# Fitting a nanobody to a surface of rings and exposed backbone

How does a binder grip a patch made largely of aromatic rings, small side chains and exposed backbone? Nonpolar surfaces need close partners, while every polar group taken out of water needs a new hydrogen bond. Here a 122-residue nanobody meets that problem on a Tat pathway signal sequence domain protein from Streptomycetaceae. All structures and effects on binding described here are computed predictions, not laboratory measurements.

Target sequence: MSRNRARLAAAGAAVALAVTGASGVAVADTAPAAPTGSAVVHENTTFLKDSAVNGLVVIPLPSATPSYDGTAGFSATFPVAGGSVNLPAYYGNVQLGGGLLFINVFTGKSAVFKQLAFSADTWQLTGVPVDGTAPVALLDPAGATTVNRAGTTQTLSAADLQVDAEGAQYVDAKLNTSFFKAGQSVGSFSLTFTAGS

Starting nanobody: EVQLVESGGGVVQPGGSLRLSCAASGFTVSDYVSYWYRQAAGIERELIASIRDEDSTYYVDSVKGRFTISRDNSENTMYLQMNSLRAEDTGLYYCASSKERRRPVPDIKIYWGQGTLVTVSS

The two are predicted to dock like this:
């Protein structure tokens, strides 16, 4: 299943163990249980204030949920909807439920992204515009980052979450604004991913 | 052309320290994720430490607090500092790198070193 992460390379593999087939595999009479967990964006107050002054509103769409805490501020939670990831090895993809709606109230323009995902391969949050078919890189976890694994649960905590250059260019063009910039901090990011059994 | 060359393995007493080095050629180490794997006799190779950049590291629980992964970009070299070594740390240690990508690729190419043996014996 994950055997391409542990490929045996010829250099240093003169006595490499053969990758055994999935012979310890249960007969696959049923699909594995779906993964669970959530991704949380904790939004920073400066970004929210600056975006509002510029007529920009960013709204998480169902099944994502917004929340507010008097101490921690605003956040958006996106449920894990699928995927397979090995965060310690920085590999794989996590599918996220929900979407993102961007509105520029000064221009009346909007953009909607669905099929949200976190790519551990590229370290990016991505979304597919509803009027397109290709993913756009939207946000990059950044700053001090902690990755942990406990049993089948993996966690990622990044102290910063930044606008990706591709996302800035795409959303600025779509909304007719110049507000979004590569590297612009929007808050912090966490992910909890529990593999299905 | 791409090559990883490990050094620094050897025999050490419990409680001792070793520093493993992995010199890279054919690519810039800072553009990639760096790994250390360990293989004990009769066991599949296990990831024990990884570094994406100075701010992003992972350690398996059995080595956390004792081992430190690092790299020196001016020498294009990655390291594993191993302290407070235990008998169960005995095994072949492999460095590895993979190319960081802007989008998912099902067949990520992993580059491996040759392995260096660490023996912890009293």
């Amino acid at each position: 299943m994950s055997r391409n992460r542990a490929r045996l390379a010829a250099a240093g593999a003169a006595v490499a163990l053969a990758v055994t087939g999935a012979s310890g595999v249960a007969v696959a009479d049923t699909a594995p249980a779906a993964p669970t967990g959530s991704a949380v964006v904790h939004e920073n107050t400066t970004f929210l204030k600056d975006s509002a002054v510029n007529g920009l509103v960013v709204i998480p769409l169902p099944s994502a949920t917004p929340s507010y805490d008097g101490t921690a501020g605003f956040s958006a939670t996106f449920p894990v909807a699928g995927g397979s990831v090995n965060l310690p090895a920085y590999y794989g993809n996590v599918q996220l439920g929900g979407g993102l709606l961007f509105i520029n109230v000064f221009t009346g323009k909007s953009a909607v992204f669905k099929q949200l995902a976190f790519s551990a391969d590229t370290w990016q949050l991505t979304g597919v515009p509803v009027d397109g078919t290709a993913p756009v890189a939207l946000l990059d976890p950044a700053g001090a980052t902690t990755v942990n694994r406990a049993g089948t649960t993996q966690t990622l905590s990044a102290a910063d979450l930044q606008v990706d250059a591709e996302g800035a260019q795409y959303v600025d063009a779509k909304l007719n604004t110049s507000f979004f910039k590569a590297g612009q901090s929007v808050g912090s990011f966490s992910l909890t991913f529990t593999a299905g059994s | 052309e791409v090559q990883l060359v490990e050094s620094g393995g050897g025999v050490v007493q419990p409680g001792g320290s070793l520093r493993l080095s992995c010199a890279a050629s054919g690519f810039t180490v800072s553009d990639y994720v760096s790994y250390w794997y360990r293989q004990a006799a009769g066991i599949e190779r296990e990831l024990i430490a990884s570094i994406r950049d100075e701010d992003s590291t992972y350690y398996v629980d059995s080595v956390k607090g004792r081992f430190t992964i690092s790299r020196d970009n001016s020498e294009n070299t990655m390291y594993l500092q191993m302290n407070s070594l235990r008998a169960e740390d005995t095994g072949l240690y492999y460095c590895a790198s993979s190319k960081e990508r802007r989008r998912p690729v099902p067949d990520i190419k992993i580059y491996w070193g040759q392995g260096t043996l660490v023996t912890v014996s009293s």

Numbering runs sequentially along each chain and follows no antibody scheme. At the start, binder V33, Y35, L47, S50, R52 and Y58 gather around target P88, A89 and Y90. The binder's CDR2 loop also meets target T145 and V147, while CDR3 reaches target Y91 and T122. Each candidate makes one replacement in the incumbent, the best nanobody so far.

## Around the target's helical turn, and the base of CDR3

Candidate 1. Is S50->D beneficial, detrimental or neutral?

Result: Detrimental, as modelled. In CDR2, S50 hydrogen-bonds to the backbone of target P88 and rests against target Y90. The aspartate variant has no reliable placement. A plausible cause is that a carboxylate cannot donate a hydrogen bond as serine does.

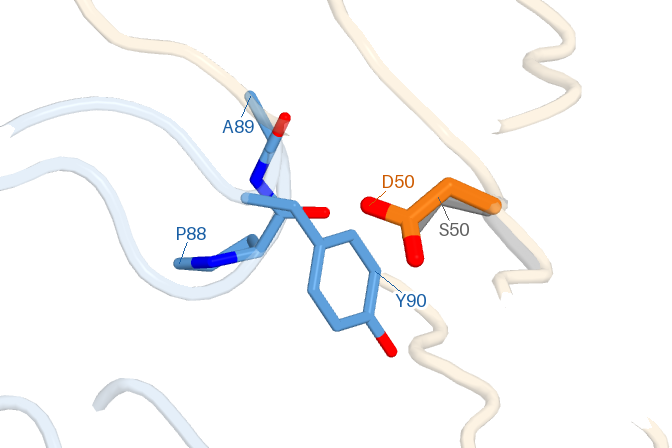
S50->D is overlaid on the incumbent's pose, with the old side chain gray, the new one orange and target P88, A89 and Y90 blue. Only one of the repeated predictions is pictured each time, with dashes for its possible hydrogen bonds; the text counts only contacts that most of the models share.

Candidate 2. Should Y35->E be considered a downgrade from the incumbent?

Result: Yes, a large predicted downgrade. Y35 in CDR1 covers target A89 and hydrogen-bonds to its backbone. Glutamate leaves the docking uncertain, probably because it removes the ring and brings a charge to a small nonpolar residue.

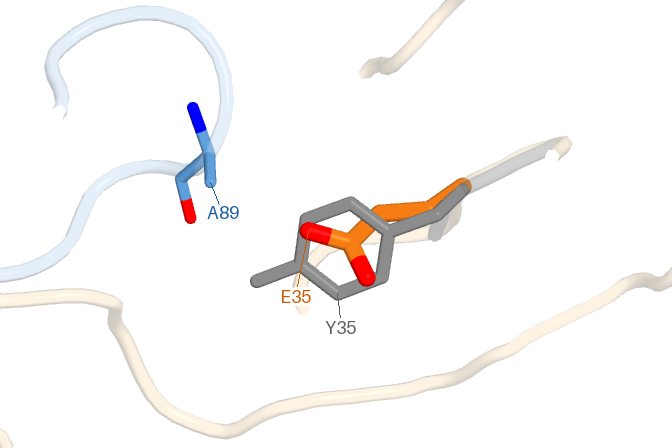
Y35->E is overlaid on the incumbent's pose beside target A89.

Candidate 3. Does I110->A improve, impair or maintain binding?

Result: It is predicted to impair binding severely. I110 in CDR3 has no consistent target contact, yet the alanine variant cannot be placed with confidence. The contacts do not explain this, though isoleucine might support the loop's shape.

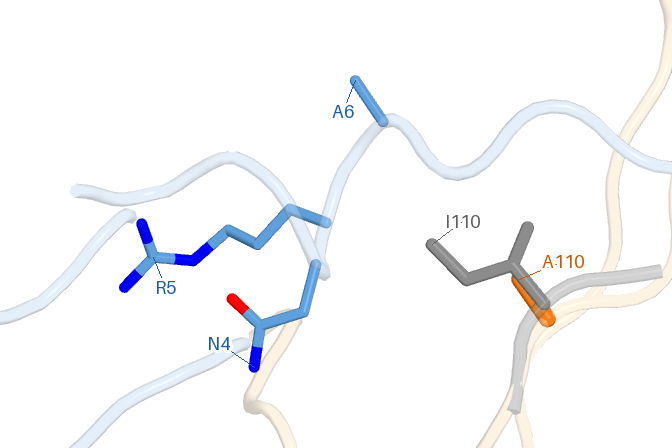
I110->A is overlaid on the incumbent's pose, with target N4, R5 and A6 drawn.

Candidate 4. Which label suits Y58->F: beneficial, detrimental or neutral?

Result: Detrimental in the prediction. Y58 in CDR2 lies against target P88 and V147. Phenylalanine keeps the ring but yields no dependable complex. The hydroxyl therefore seems to matter, although no hydrogen bond from it to the target is evident.

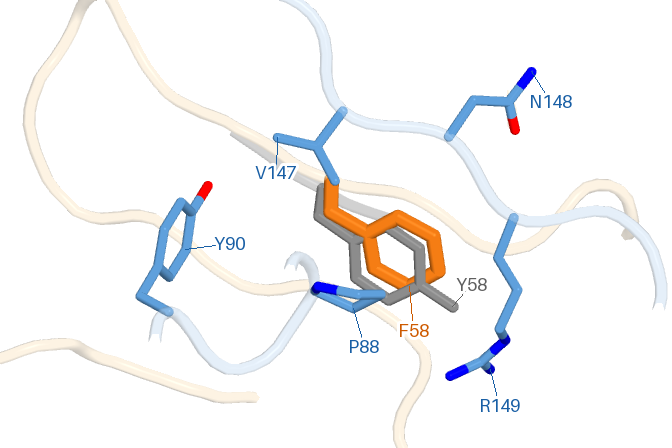
Y58->F is shown near target P88, Y90, V147 and R149.

Candidate 5. Is R52->W a step down from the incumbent?

Result: Yes, a steep one by computation. R52 in CDR2 leans on target Y90 and W123, and with tryptophan the binding mode is unresolved. Arginine can lay its flexible chain and flat, charged tip against aromatic rings, where a rigid indole may not fit.

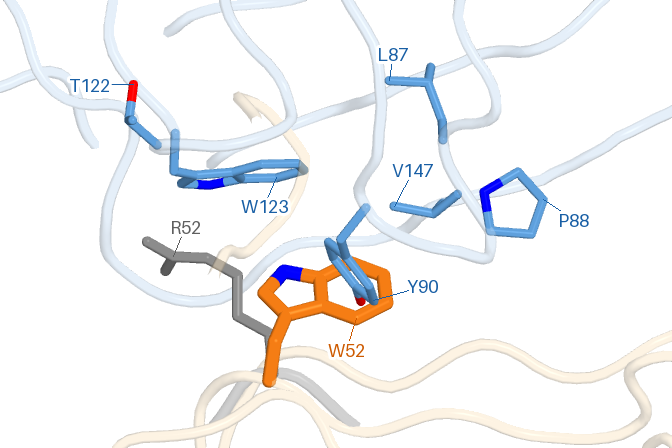
R52->W is overlaid on the incumbent's pose near target P88, Y90, T122 and W123.

Candidate 6. Would Y35->V improve, impair or maintain binding?

Result: The model suggests it impairs binding. No trustworthy arrangement emerges. Valine has no hydroxyl for the backbone of target A89 and is probably too short to cover that residue. It costs less than glutamate, perhaps because it adds no charge.

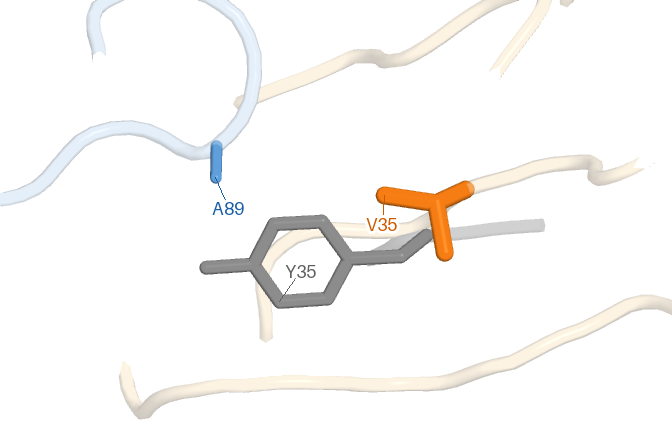
Y35->V is shown beside target A89.

Candidate 7. Does S50->E count as beneficial, detrimental or neutral?

Result: Strongly detrimental, as computed. Serine's bond to the backbone of target P88 gives way to an ill-defined complex. Both acids fare poorly here, the longer one more so, which suggests little room and little tolerance for negative charge.

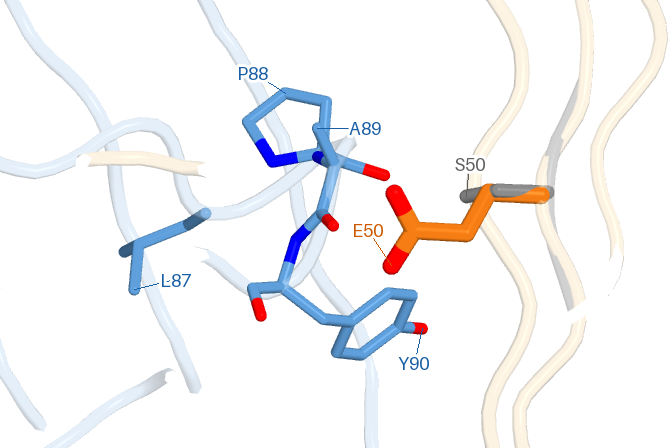
S50->E is overlaid on the incumbent's pose near target L87, P88, A89 and Y90.

## The flanks at target Y91, T145 and V147

Candidate 8. Should I108->Q be considered a downgrade?

Result: No, essentially a lateral move in the model, and the incumbent stays. I108 in CDR3 sits against target Y91, which glutamine only grazes. The nanobody shifts and binder P104 meets target T122, possibly offsetting the loss.

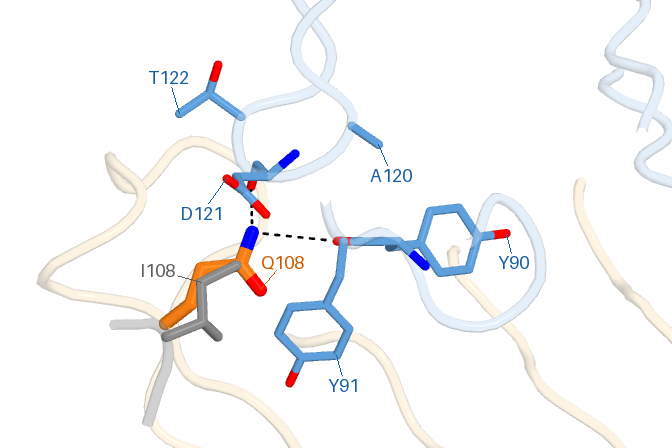
I108->Q is shown near target Y91, D121 and T122, with the old binder overlaid on the new pose.

Candidate 9. Is Y58->V likely to improve, impair or maintain binding?

Result: It is expected to impair binding greatly. The variant finds no convincing position, and short, branched valine presumably cannot span target P88 and V147 as tyrosine does. The milder loss with phenylalanine suggests that the ring itself contributes.

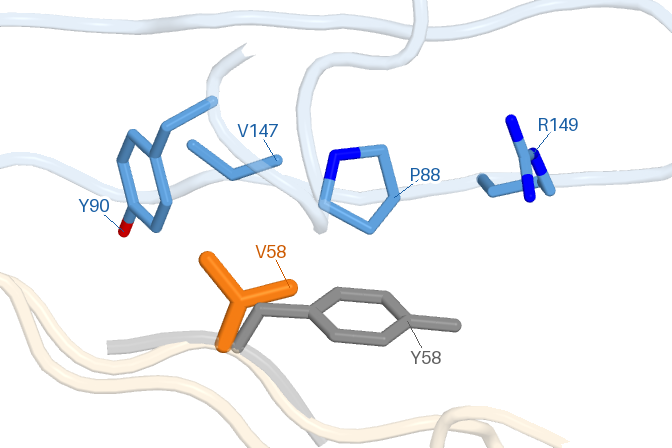
Y58->V is overlaid on the incumbent's pose near target P88, Y90, V147 and R149.

Candidate 10. Is S56->A beneficial, detrimental or neutral?

Result: Strongly beneficial in the prediction, and it becomes the incumbent. S56 in CDR2 touches target T145 and bonds through its backbone to target Y90. Alanine nestles against both, and in the shifted pose the backbone of binder T57 supplies a bond to target Y90. Serine's hydroxyl has no evident target partner, so a plain methyl group may be cheaper to bury beside the ring.

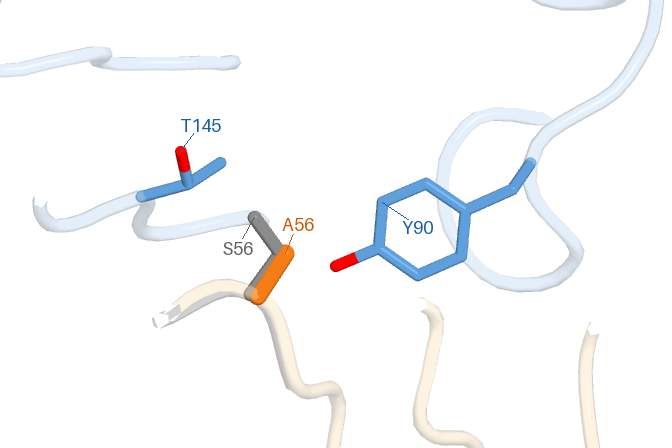
S56->A is shown with target Y90 and T145.

Candidate 11. With A56 in place, is Y58->V a downgrade?

Result: Yes, again a large predicted downgrade. Y58 still lies against target P88 and V147, and valine again leaves the placement in doubt. The nearby alanine apparently does not relieve the need for this ring.

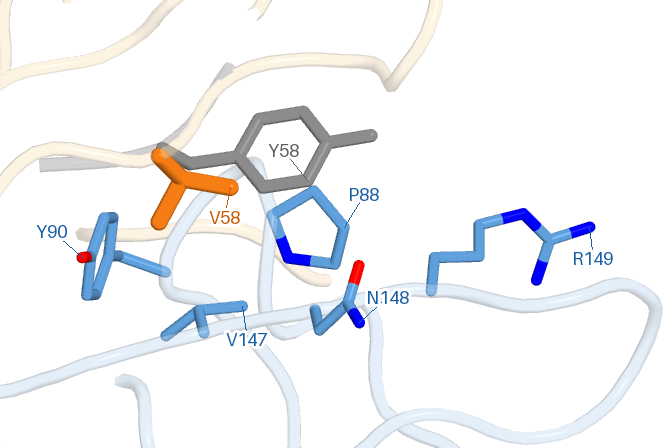
Y58->V is overlaid on the incumbent's pose near target P88, V147, N148 and R149.

## CDR2 and CDR3 around target W123

Candidate 12. Does R101->P improve, impair or maintain binding?

Result: It improves predicted binding, and P101 joins A56 in the incumbent. R101 in CDR3 shares a backbone hydrogen bond with target T122 at the start, but has no stable contact once A56 is present. Proline fits against target Y90, T122 and W123. Its compact ring may suit the aromatic surfaces while stiffening the loop.

The pose also moves. Binder R102 reaches target W123, while binder R52 leaves that ring and hydrogen-bonds to target T145. Binder A56 and T57 lose their contacts with target Y90, so the gain accompanies a wider rearrangement.

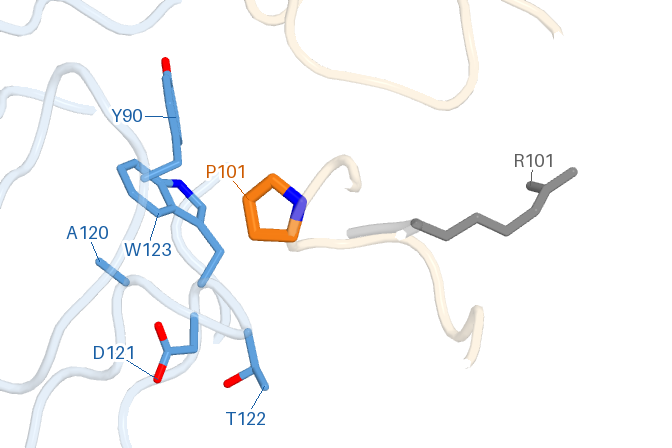
R101->P is shown near target Y90, T122 and W123, with the old binder overlaid on the new pose.

Candidate 13. Which label suits R52->F: beneficial, detrimental or neutral?

Result: Highly detrimental, as modelled. R52 now combines contact with target Y90 and a hydrogen bond to target T145. The phenylalanine variant does not dock reliably, perhaps because its ring offers nonpolar surface but no donor.

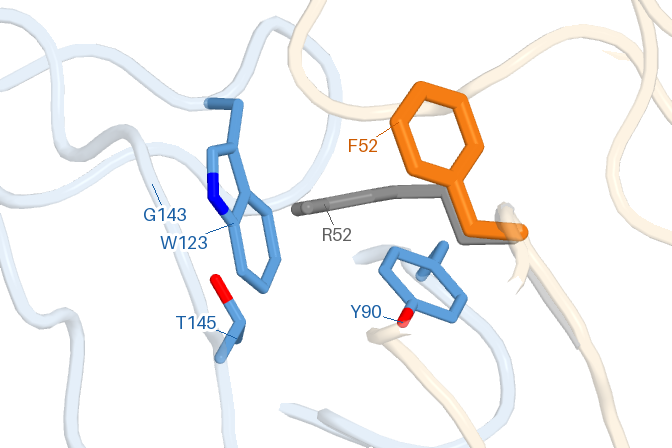
R52->F is overlaid on the incumbent's pose near target Y90, W123, G143 and T145.

Candidate 14. Is D55->W a step down from the incumbent?

Result: Yes, a large computed drop. D55 in CDR2 lies along target G143 and A144 and pairs backbone to backbone with target T145. Tryptophan keeps these except for A144, but the nanobody shifts. Binder S50 gains packing and hydrogen bonds with target Y90, while binder R52 loses target T145 and binder P101 loses target Y90 and T122. The bulky ring may be displacing neighbouring parts of the interface.

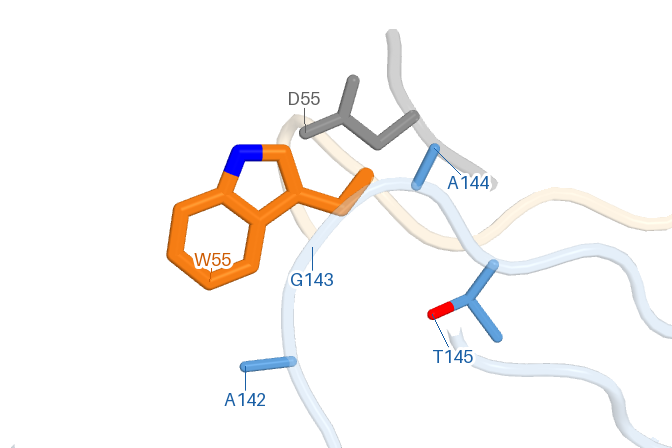
D55->W is shown beside target A142, G143, A144 and T145.

Candidate 15. Would R52->I improve, impair or maintain binding?

Result: It is predicted to impair binding sharply. No credible complex emerges, and isoleucine cannot reproduce arginine's bond to target T145. Aromatic and aliphatic replacements all do badly here, suggesting that hydrophobic surface cannot substitute for arginine's reach, charge or donors.

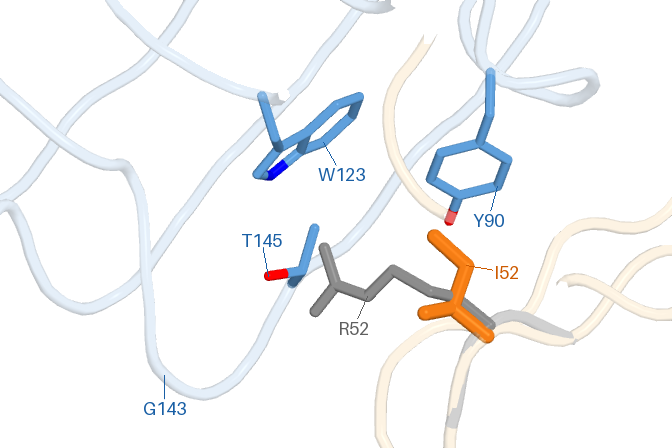
R52->I is overlaid on the incumbent's pose near target Y90, W123, G143 and T145.

Candidate 16. Does P101->N count as beneficial, detrimental or neutral?

Result: Very detrimental in the model. Asparagine holds none of proline's contacts with target Y90, T122 and W123. As the pose shifts, binder R52 returns from target T145 to W123, binder R102 leaves that ring, and binder A56 regains target Y90. Like arginine, asparagine may be too polar or too flexible for this spot.

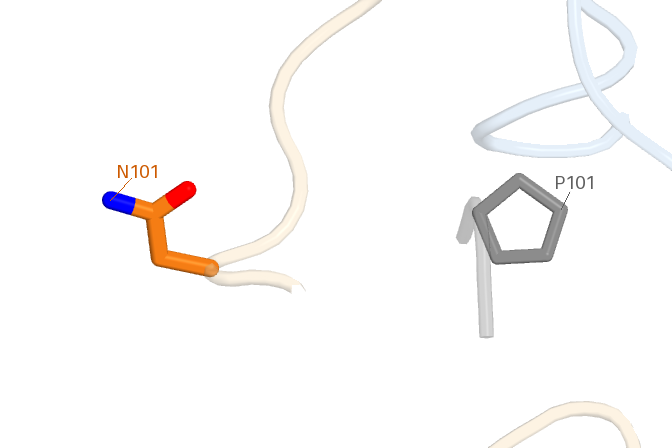
P101->N is shown with the old binder overlaid on the new pose and no target residue near enough to draw.

Candidate 17. Should A56->T be considered a downgrade?

Result: No, a predicted lateral move, so A56 stays. Alanine here touches target T145, and threonine adds target Y90 and W123. In the altered pose, binder S50 gains packing and hydrogen bonds with target Y90, but binder R52 loses target T145 and binder P101 loses target Y90 and T122. Gains and losses seem to cancel.

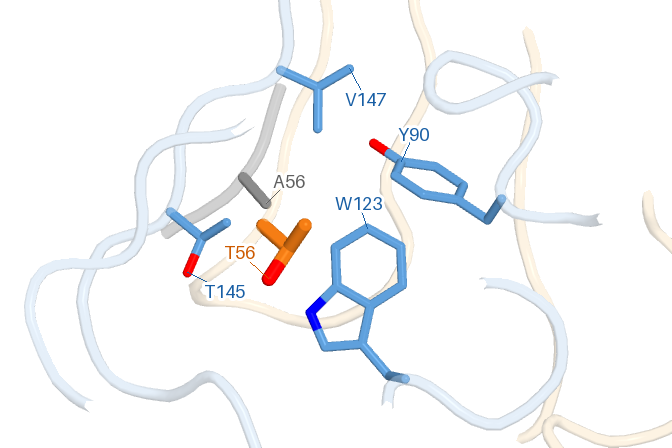
A56->T is shown with target Y90, W123, T145 and V147.

Candidate 18. Is E100->K likely to improve, impair or maintain binding?

Result: It is expected to improve binding, and K100 is kept. E100 in CDR3 has no persistent target contact, and lysine only brushes target D121. Reversing the charge may ease repulsion from that aspartate, though no salt bridge is evident.

The accompanying shift may also contribute. Binder R52 trades its bond to target T145 for one to the backbone of target D121 and regains target W123. Binder S50 meets target Y90, while binder P101 leaves target Y90 and T122.

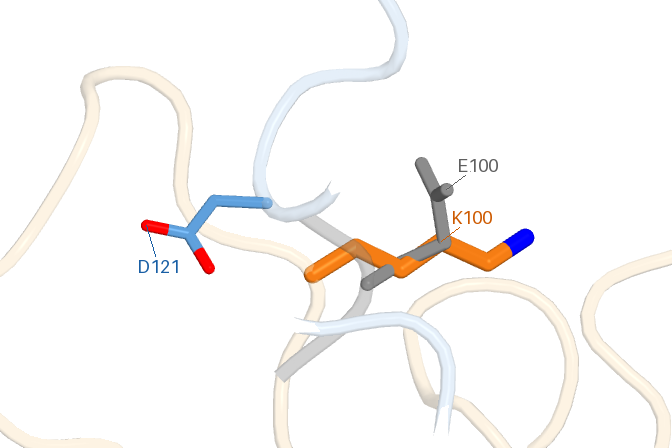
E100->K is shown near target D121, with the old binder overlaid on the new pose.

## The whole interface

The best design overall carries S56->A, R101->P and E100->K, and its predicted binding is far better than that of the start.

Final nanobody: EVQLVESGGGVVQPGGSLRLSCAASGFTVSDYVSYWYRQAAGIERELIASIRDEDATYYVDSVKGRFTISRDNSENTMYLQMNSLRAEDTGLYYCASSKKPRRPVPDIKIYWGQGTLVTVSS

Its interface is modelled with confidence. In CDR3, P101 rests against target D121, the backbone of V105 hydrogen-bonds to that aspartate, and P104 touches target T122. Binder A56 and T57 again engage target Y90.

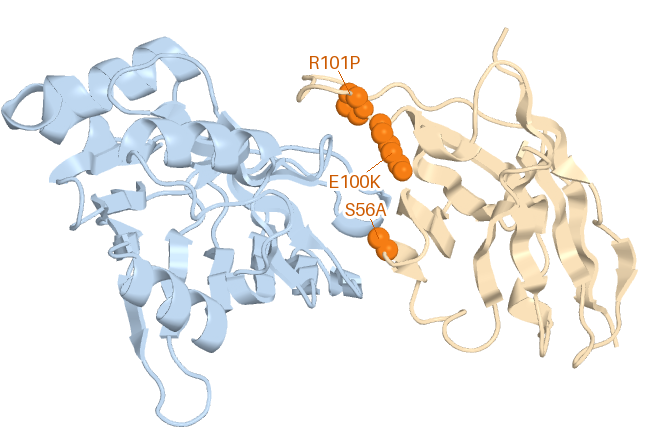
The whole complex shows the target in pale blue and the binder in pale orange, with the side chains of A56, K100 and P101 as orange spheres.

## What this target wants from a binder

The predictions favor close cover of target P88, A89 and Y90, with neutral donors for the exposed backbone. On the binder, that means tyrosine at 35, a small serine at 50 and tyrosine at 58, hydroxyl included. Arginine is favored at 52, where it can both lie against rings and donate hydrogen bonds. Binder V33, L47 and K64 also make contact, but their preferences are untested.

At binder position 56, the predictions favor a small side chain bearing a methyl group, with alanine and threonine about equal. In CDR3 they favor proline at 101, perhaps for loop shape since its partners change, and lysine over glutamate at 100, near target D121. Position 108 accepts glutamine about as well as isoleucine.

They argue against acids at binder positions 35 and 50, loss of the ring at 35 or 58, hydrophobic replacements at 52, tryptophan at 55 and asparagine at 101. They also disfavor trimming I110 to alanine, even though it makes no lasting contact with the target.